The feature that stands out on this target is a phenylalanine in a loop, an aromatic ring that a binder can surround with greasy side chains of its own. The target is a PDZ domain-containing protein from Lophotrochozoa, and the binder is a 65-residue minibinder.

Target sequence: MLKPAKQPPKSPSPTKNKREPRHWNERVHECILSAGPEGLFPMVIKGGAENGQFCYIGEIKQDQMNYHSGKLHHDEILLEIQGQKVSGFTLRDLLEWLKHVSKNSAPVMFKTIKAGE
Starting binder: GLRRRLRRRFRRLLRFFRRNPRIFRRFVRRFLRIFGLYDGFERPEDLTEETIERLFEEYAFFRPQ

The two are predicted to dock like this:
């Protein structure tokens, strides 16, 4: 039951049932990986809400990634990292959060989505 | 705690958006598109602050509780 209105005049009704349309959450990819020795992931994060953008993955060194499941790709938008929604983060806040969750080189879960545009 | 820090960062971002309306509109349009919410809104500037706050809490910063 989606509460966010597609129309502001009244509370949204979840009766739009045109064959289980593909929701954004069906396009989400999950990836679990560990940071490298200094708590760094070998990828560049770009964007940030201060630039009117989501934080998204730029250059990525696939051969240096320590994947446990799934995979991250160039241009994917970061939605969630280790249970924390990050789609509204500034780049600075995103990088601070990454540093926080990677301290023990423990596996970190990422949820991403293709930009679509 | 951590939740309190995230709320402060969220409020700082909202203040930044108020001072930078073009950046705000760009971000919100992309936000609405990604989450499939654009069908319910005609323009980003027509959203109330309360609505934006709820959407950001649900989709962008932390789970609603």
């Amino acid at each position: 039951m989606l509460k966010p209105a597609k129309q502001p005049p009244k509370s949204p009704s979840p009766t739009k049932n045109k064959r289980e349309p593909r929701h954004w959450n069906e396009r989400v990819h999950e990836c679990i990986l560990s940071a490298g020795p200094e708590g760094l992931f070998p990828m560049v994060i770009k964007g940030g809400a201060e630039n009117g953008q989501f934080c998204y993955i730029g250059e990525i060194k696939q051969d240096q990634m320590n994947y446990h499941s799934g995979k991250l790709h160039h241009d994917e938008i970061l939605l969630e990292i280790q249970g924390q929604k990050v789609s509204g983060f500034t780049l600075r806040d995103l990088l601070e959060w990454l540093k926080h969750v990677s301290k023990n080189s423990a596996p970190v879960m990422f949820k991403t989505i293709k930009a679509g545009e | 705690g951590l939740r309190r820090r995230l709320r402060r960062r969220f409020r700082r971002l909202l203040r930044f958006f108020r001072r930078n309306p073009r950046i705000f509109r760009r971000f919100v349009r992309r936000f609405l598109r990604i989450f499939g919410l654009y069908d319910g809104f005609e323009r980003p500037e027509d959203l109330t602050e309360e609505t934006i706050e709820r959407l950001f809490e649900e989709y962008a910063f932390f789970r609603p509780q």

That ring is the target's Phe54. In the starting design, Phe27, Phe31 and Ile34 from the binder's helix 2 pack against it. Nearby, binder Phe35 and Tyr59 pack on the target's Trp24. Helix 1 covers another patch: its Leu6 lies on the target's Gln84 and Phe89, while Arg9 and Arg12 form salt bridges with the acidic residues there, Arg9 with Asp93 and Glu96, Arg12 with Asp93. One awkward spot is binder Arg63, which sits near the target's Lys85, positive beside positive.

The structures are models, and every verdict on binding is a prediction derived from a modelled interface, not a measurement. Each mutant is compared with the parent sequence, meaning the best design so far, and replaces it only if it ranks higher.

**Mutant 1: Leu2Phe and Arg26His**

This mutant changes Leu2 in helix 1 and Arg26 in helix 2. It ranks lower, so the parent sequence stays. In the parent, Leu2 only grazes the target's Trp97, while Arg26 packs on Gly52 and its side chain hydrogen-bonds to the backbone of Asn51. The mutant's pose is too uncertain to read new contacts. Histidine is shorter than arginine, so losing the Asn51 bond may be part of the problem, but the two changes can't be separated.

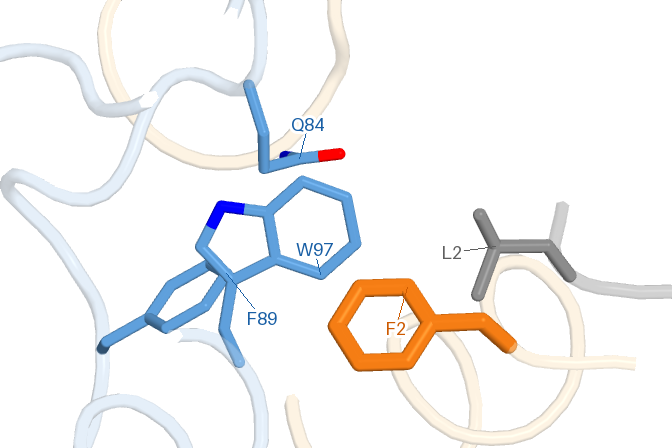
Close-up of Leu2Phe, old side chain gray and new one orange, with the target's Gln84, Phe89 and Trp97 in blue. Throughout, dashed lines are the polar contacts of just the one model drawn; the text goes by what most predictions agree on, which may be fewer bonds.

**Mutant 2: Asp39Glu and Arg63Pro**

Both changes are in loops. Predicted affinity is essentially unchanged, and the parent sequence stays. Residue 39 has no steady target contact before or after. Arg63 sits near the target's Lys85, and its replacement, Pro63, lightly touches Gly83, Gln84 and Lys85. Removing a like-charge pair sounds helpful, but here it brings no visible gain, perhaps because the proline makes only slight contact in return.

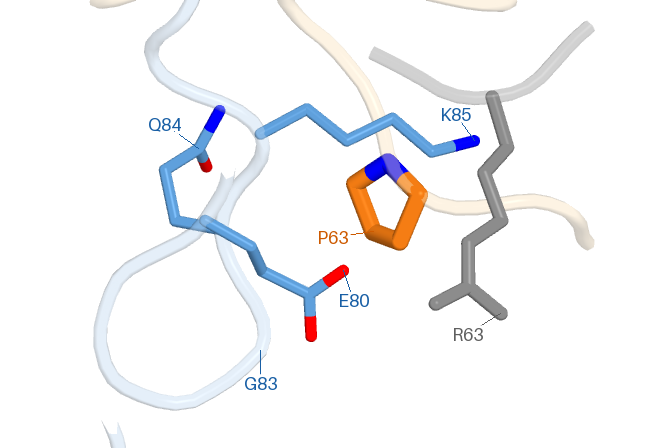
Close-up of Arg63Pro, with the target's Glu80, Gly83, Gln84 and Lys85.

**Mutant 3: Asp39Glu**

Now the loop change at 39 is made alone. It ranks about level with the parent sequence, which is kept. Asp39 has no steady contact, and Glu39 just brushes the target's Pro9. The pose shifts: the backbone of binder Glu58 gains a hydrogen bond to Lys85, while Arg26 loses its bond to the backbone of Asn51. The near-tie is unsurprising, since the change keeps the same charge at a position that hardly meets the target.

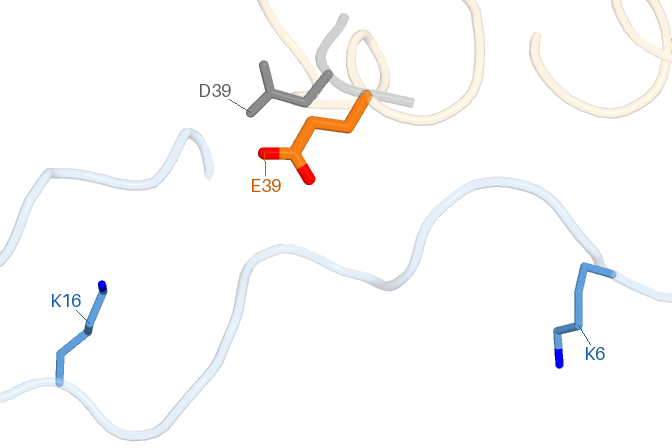
Close-up of Asp39Glu, with the target's Lys6 and Lys16.

**Mutant 4: Leu6Tyr, Phe31Ile, Tyr59Trp and Arg63Gln**

Four changes arrive together, in helix 1, helix 2, helix 3 and a loop. The mutant is predicted to bind far worse, and the parent sequence stays. Three of the four replace residues with real work to do: Leu6 packs on Gln84 and Phe89, Phe31 on Phe54, and Tyr59 on Trp24, with a backbone hydrogen bond to Ser87. The new pose isn't reliable enough to show what replaces those contacts, and no single change can be blamed.

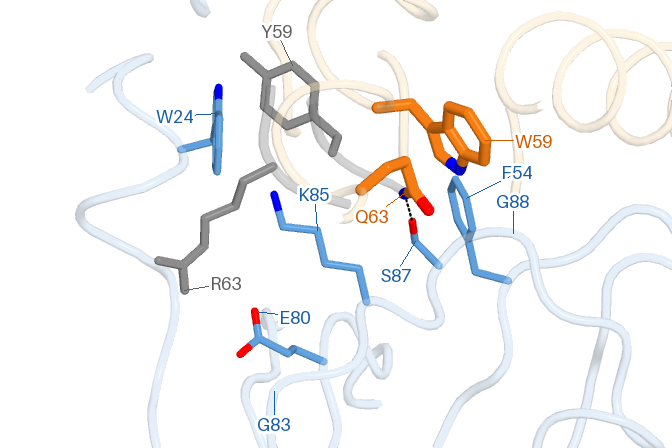
Close-up of Tyr59Trp and Arg63Gln, with the target's Trp24, Phe54, Glu80, Gly83, Lys85, Ser87 and Gly88.

**Mutant 5: Arg30Gln and Asp39Glu**

The familiar loop change is paired with one in helix 2. This mutant ranks higher, and both changes carry forward. Arg30 hydrogen-bonds to the backbone of Gly52; Gln30 bonds instead to the backbone of Phe54 and packs on that residue too. The pose also shifts, with Phe27 reaching Gly88, Ile34 reaching Ile113, and Glu58's backbone bonding to Lys85, though Tyr59 loses its bond to Ser87. Because Asp39Glu alone was neutral, the gain probably owes most to Gln30, an uncharged side chain that can both bond and pack.

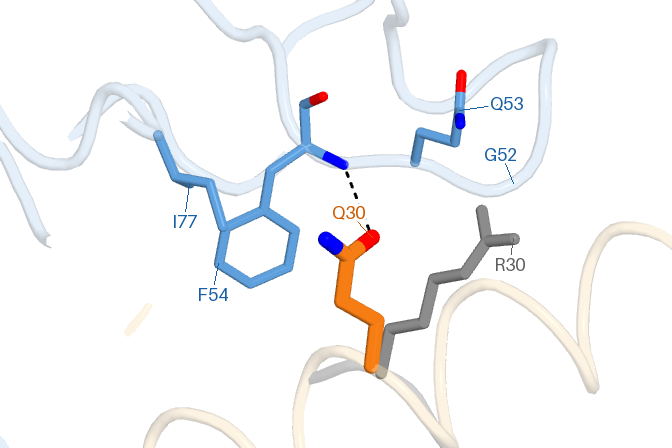
Close-up of Arg30Gln, with the target's Gly52, Gln53, Phe54 and Ile77.

**Mutant 6: Pro64Phe**

This change is in the loop near the binder's C-terminus. The predicted effect is close to nil, and the parent sequence stays. Neither Pro64 nor Phe64 holds a steady target contact, although the pose shifts. A large aromatic ring can't contribute much where it finds nothing to pack on.

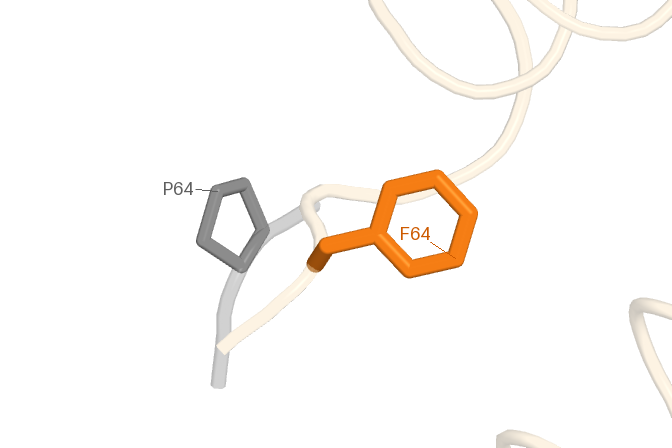
Close-up of Pro64Phe, the old binder laid onto the new pose, with no target residue near enough to be drawn.

**Mutant 7: Ile23Thr**

Ile23 is in helix 2. Changing it to threonine leaves predicted affinity about where it was, so the parent sequence is unchanged. Both side chains pack on the target's Asn51. Since Asn51 is polar, a smaller, partly polar residue may serve there about as well as a greasy one.

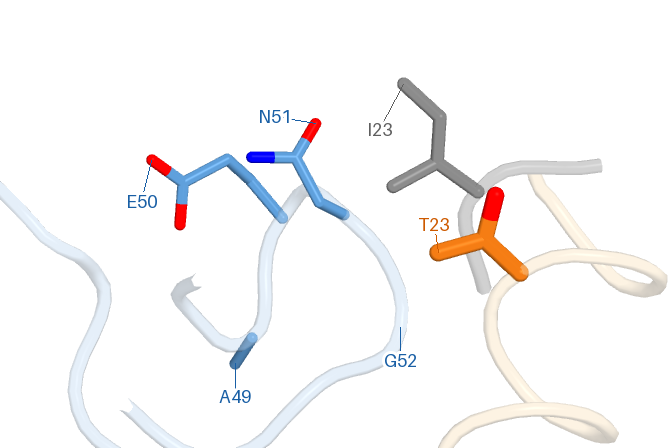
Close-up of Ile23Thr, with the target's Ala49, Glu50, Asn51 and Gly52.

**Mutant 8: Glu58Asp**

This helix 3 change shortens an acidic side chain. The mutant ranks on par with the parent sequence, which is retained. Glu58's backbone hydrogen bond to Lys85 gives way to a light touch from Asp58, and the backbone pairing between binder Ala60 and target Ser87 disappears. The contacts suggest a loss that the ranking doesn't show.

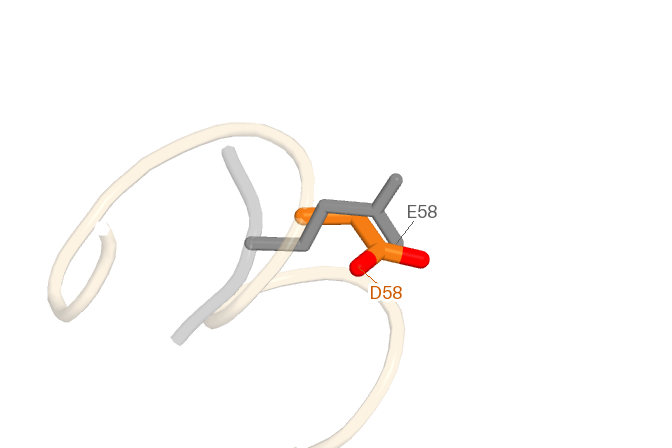
Close-up of Glu58Asp, with no target residue near enough to be drawn.

**Mutant 9: Ala60Gly**

Here a loop residue loses its only side-chain carbon. The change is predicted to boost binding and is carried forward. Ala60 packs on Ser87 and pairs with it backbone to backbone; Gly60 only skims Lys85 and Ser87. In the shifted pose, however, the neighboring Phe61 takes over the backbone pairing with Ser87, and Phe56 packs on Gly88. Glycine's small size may let this segment settle closer to the target.

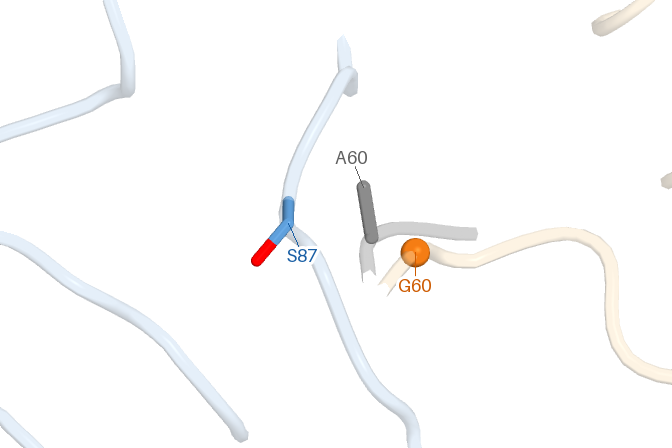
Close-up of Ala60Gly, the old binder laid onto the new pose, with the target's Ser87.

**Mutant 10: Leu2Phe, Asp46Glu, Thr51Glu and Arg63Pro**

Two changes seen earlier in other company return with two new ones, in a loop and in helix 3. Predicted affinity increases, and all four carry forward. Leu2 barely meets Gln84, while Phe2 packs on Phe89, Glu96 and Trp97. Residues 46 and 51 have no steady contact before or after, and Pro63 has none either, though Arg63's clash of charge with Lys85 is gone. Tyr59's backbone regains its bond to Ser87, and Phe61 packs on Val86. An aromatic residue beside Phe89 and Trp97 is a plausible source of the gain, but the set doesn't isolate it.

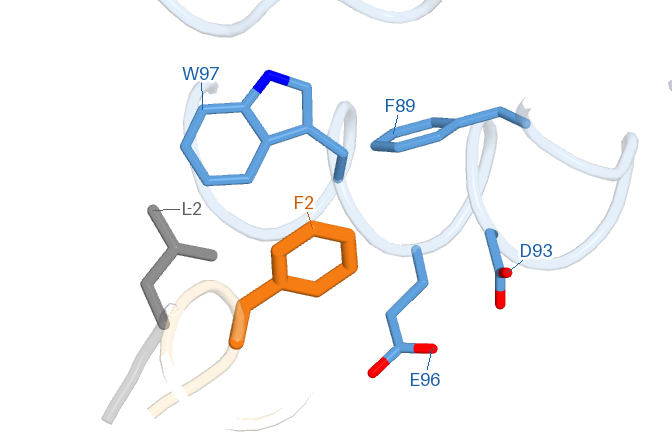
Close-up of Leu2Phe, the old binder laid onto the new pose, with the target's Phe89, Asp93, Glu96 and Trp97.

**Mutant 11: Gln30Leu and Gln65Asp**

One change is in helix 2, the other at the C-terminal residue. This mutant ranks much lower, and the parent sequence stays. Gln30's bond to the backbone of Phe54 and its packing there shrink to light touches from Leu30. Gln65's slight contact with Lys85 goes as well. Elsewhere, Phe27 loses its backbone pairing with Gly52, and Phe61's backbone its bond to Gln84. Leucine can't hydrogen-bond through its side chain, which may matter at position 30, but the two changes remain entangled.

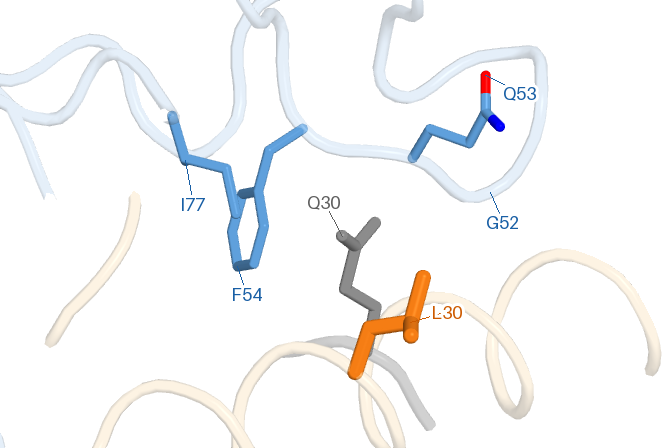
Close-up of Gln30Leu, with the target's Gly52, Gln53, Phe54 and Ile77.

**Mutant 12: Phe2Glu, Gln30Tyr, Arg33Val and Gly60Val**

These four changes touch helix 1, helix 2 twice, and the loop at 60. Together they are predicted to diminish binding severely, and none is kept. Phe2's packing on Phe89, Glu96 and Trp97 dwindles to a graze of Trp97 by Glu2, an acidic residue now close to the acidic Glu96. Tyr30 still packs on Gln53 and Phe54 but loses the hydrogen bond. Residue 33 touches Arg27 only lightly either way. Val60 packs on Ser87, yet Phe27 and Phe56 both lose Gly88. The blame can't be divided.

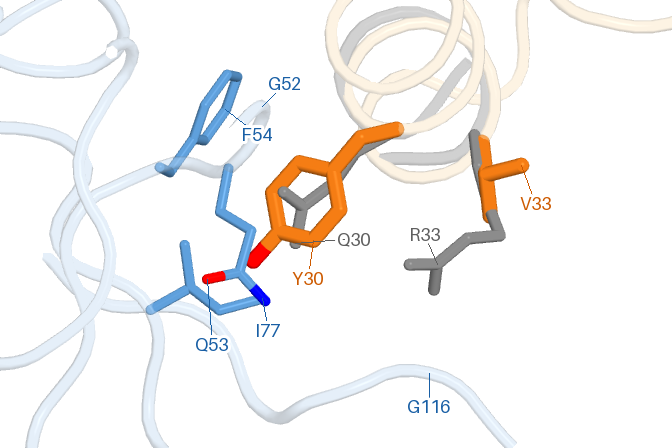
Close-up of Gln30Tyr and Arg33Val, with the target's Gly52, Gln53, Phe54, Ile77 and Gly116.

**Mutant 13: Gly40Glu**

A single loop change adds a negative charge to the binder. It ranks higher and becomes part of the parent sequence. Gly40 makes slight contact with the target's Pro9, and Glu40 has no steady contact at all. The interface contacts therefore don't explain the improvement.

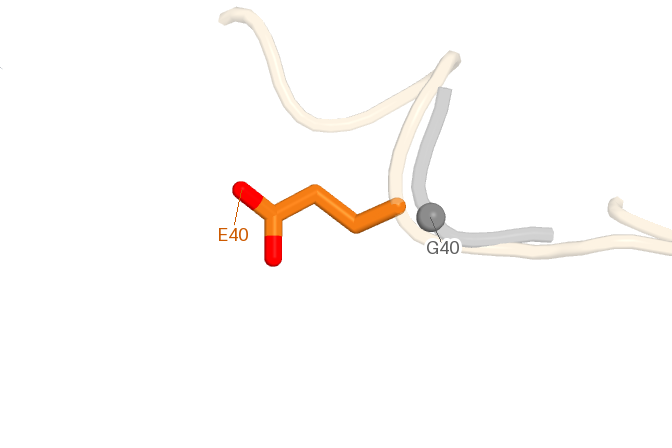
Close-up of Gly40Glu, with no target residue near enough to be drawn.

**Mutant 14: Phe56Tyr**

This helix 3 change adds one hydroxyl group to a ring. The mutant is predicted to bind much worse, and the parent sequence stays. Phe56 packs on Gly88, while Tyr56 has no steady contact. Phe2 also loses Phe89, and the backbone bonds from Glu58 to Lys85 and from Tyr59 to Ser87 vanish. The added polarity may be poorly tolerated at this greasy contact.

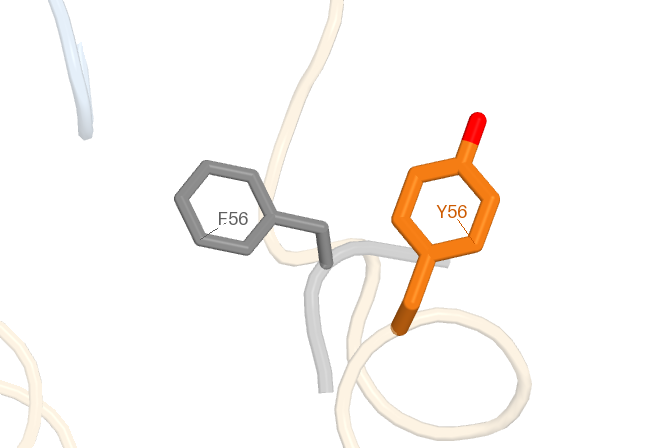
Close-up of Phe56Tyr, the old binder laid onto the new pose, with no target residue near enough to be drawn.

**Mutant 15: Phe2Tyr and Phe27Tyr**

The same kind of change is made in helix 1 and helix 2. The predicted effect is strongly negative, so both are dropped. Tyr2 gains a hydrogen bond to Gln84 and keeps Trp97, but loses its packing on Phe89 and Glu96. Tyr27 keeps all of Phe27's contacts and adds a bond to the backbone of Gly88. Phe61 meanwhile loses Gln84 and Val86. New hydrogen bonds evidently don't guarantee a better ranking, and which tyrosine does more harm is unknown.

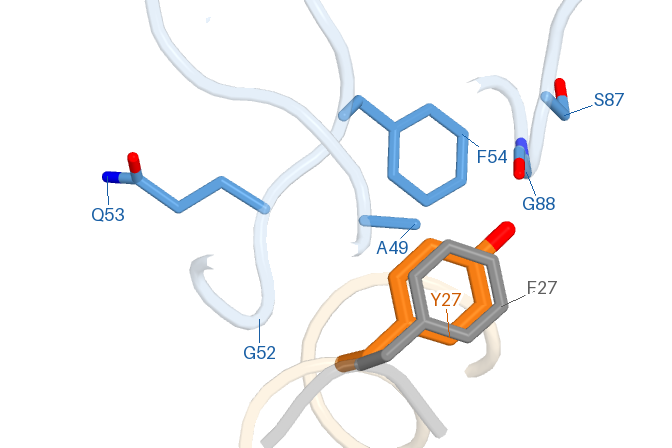
Close-up of Phe27Tyr, with the target's Ala49, Gly52, Gln53, Phe54, Ser87 and Gly88.

**Mutant 16: Leu6Tyr and Glu58Lys**

One change is in helix 1, the other in helix 3. The pair ranks far lower, and the parent sequence stays. Leu6 packs on Phe89, but Tyr6 finds no steady contact. Lys58 keeps the backbone bond to Lys85, though it now puts a positive side chain near another. Phe2 loses Glu96, Arg3 loses its bond to Gln84, and Tyr59 loses Ser87. Either change could be responsible.

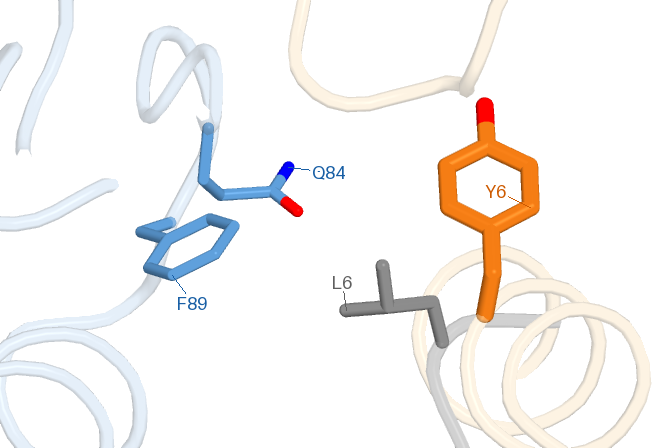
Close-up of Leu6Tyr, with the target's Gln84 and Phe89.

**Mutant 17: Phe16Arg**

This helix 1 change swaps a ring for a positive charge. Predicted affinity decreases sharply, and the parent sequence stays. Both Phe16 and Arg16 pack on the target's Glu50, where opposite charges might have been expected to help. The losses lie elsewhere: Phe2 from Phe89, and the backbone bonds of Tyr59 to Ser87 and Phe61 to Gln84. The local contact alone doesn't explain the drop.

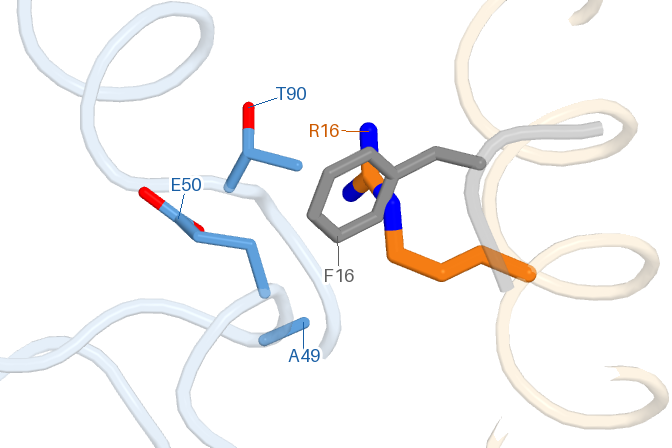
Close-up of Phe16Arg, with the target's Ala49, Glu50 and Thr90.

**Mutant 18: Gly60Ser**

A small polar side chain is added in the loop. The mutant is predicted to bind far worse, and glycine stays. Gly60 only skims Lys85 and Ser87, whereas Ser60 packs on Ser87 and hydrogen-bonds to its backbone. Yet the pose shifts, and helix 1 pays: Phe2 loses Phe89 and Glu96, and Arg3 loses Gln84. Even a small side chain may be too much here.

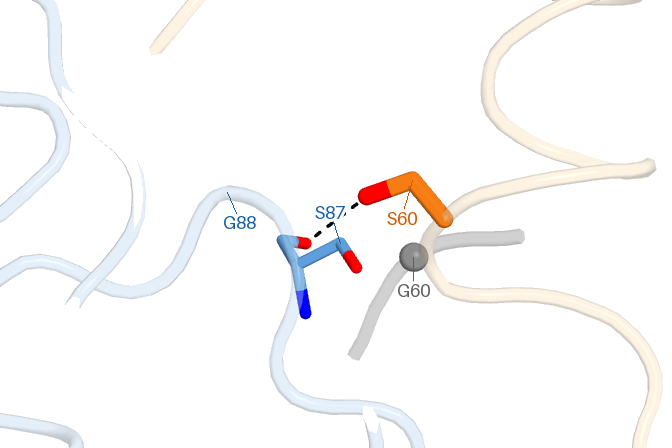
Close-up of Gly60Ser, with the target's Ser87 and Gly88.

**Mutant 19: Phe2Leu**

This change restores the starting residue at position 2, in helix 1. The mutant ranks far lower, so Phe2 stays. Its packing on Phe89, Glu96 and Trp97 is reduced to a light touch on Gln84 by Leu2, and the bonds from Arg3 to Gln84 and from Tyr59's backbone to Ser87 are lost. With nothing else altered, this is the clearest sign that the larger aromatic side chain matters at position 2 in this parent.

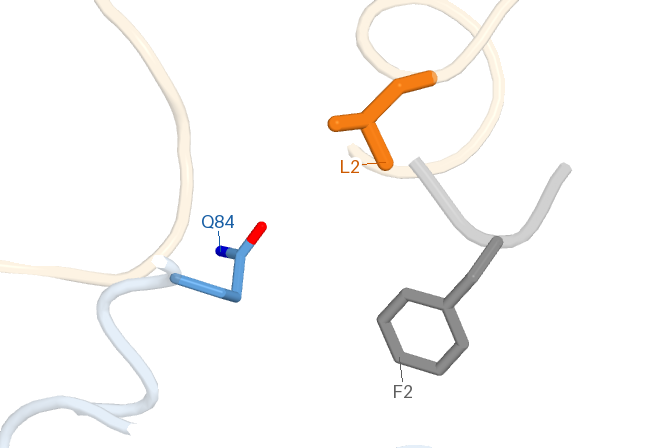
Close-up of Phe2Leu, the old binder laid onto the new pose, with the target's Gln84.

**The final design and what this target wants**

The overall best is the design from mutant 13. It carries Leu2Phe, Arg30Gln, Asp39Glu, Gly40Glu, Asp46Glu, Thr51Glu, Ala60Gly and Arg63Pro, and it ranks far above the starting design, with a confidently modelled interface.

Final binder: GFRRRLRRRFRRLLRFFRRNPRIFRRFVRQFLRIFGLYEEFERPEELTEEEIERLFEEYGFFPPQ

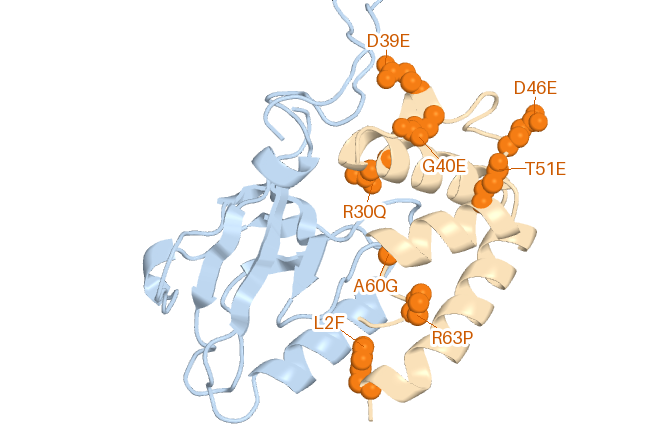
The whole final complex, target pale blue and binder pale orange, with side chains that differ from the start shown as orange spheres.

The predictions favor a greasy, aromatic-rich binder surface. Around the target's Phe54, that means Phe27, Phe31, Ile34 and Phe35, with Gln30 among them to pack and to bond with the backbone. Arginine at 30 ranks lower, and leucine and tyrosine appear only in losing combinations.

At the Phe89 and Trp97 patch, the predictions favor phenylalanine at position 2. Leucine fails there when tested alone, while glutamate and tyrosine fail in company. Leu6 belongs to the same patch, and both mutants with tyrosine there rank far lower, though never in isolation. Arg5 and Arg9 suit the acidic Glu96 and Asp93 next door.

Along the stretch from Lys85 to Gly88, backbone contacts from Glu58, Tyr59 and Phe61 do much of the work. Phe56 is best left without a hydroxyl, and position 60 is best left as glycine: alanine ranks lower, serine much lower, and valine fails in a group. Positive charge near Lys85 looks unhelpful, but that evidence is mixed, since Arg63Pro was neutral in one pair and part of a gain in a larger set.

Two cautions remain. An added hydrogen bond is no promise of better predicted binding, as Ser60 shows, and Gly40Glu improves the ranking without a contact to account for it. Whether any of these designs really binds is still unknown.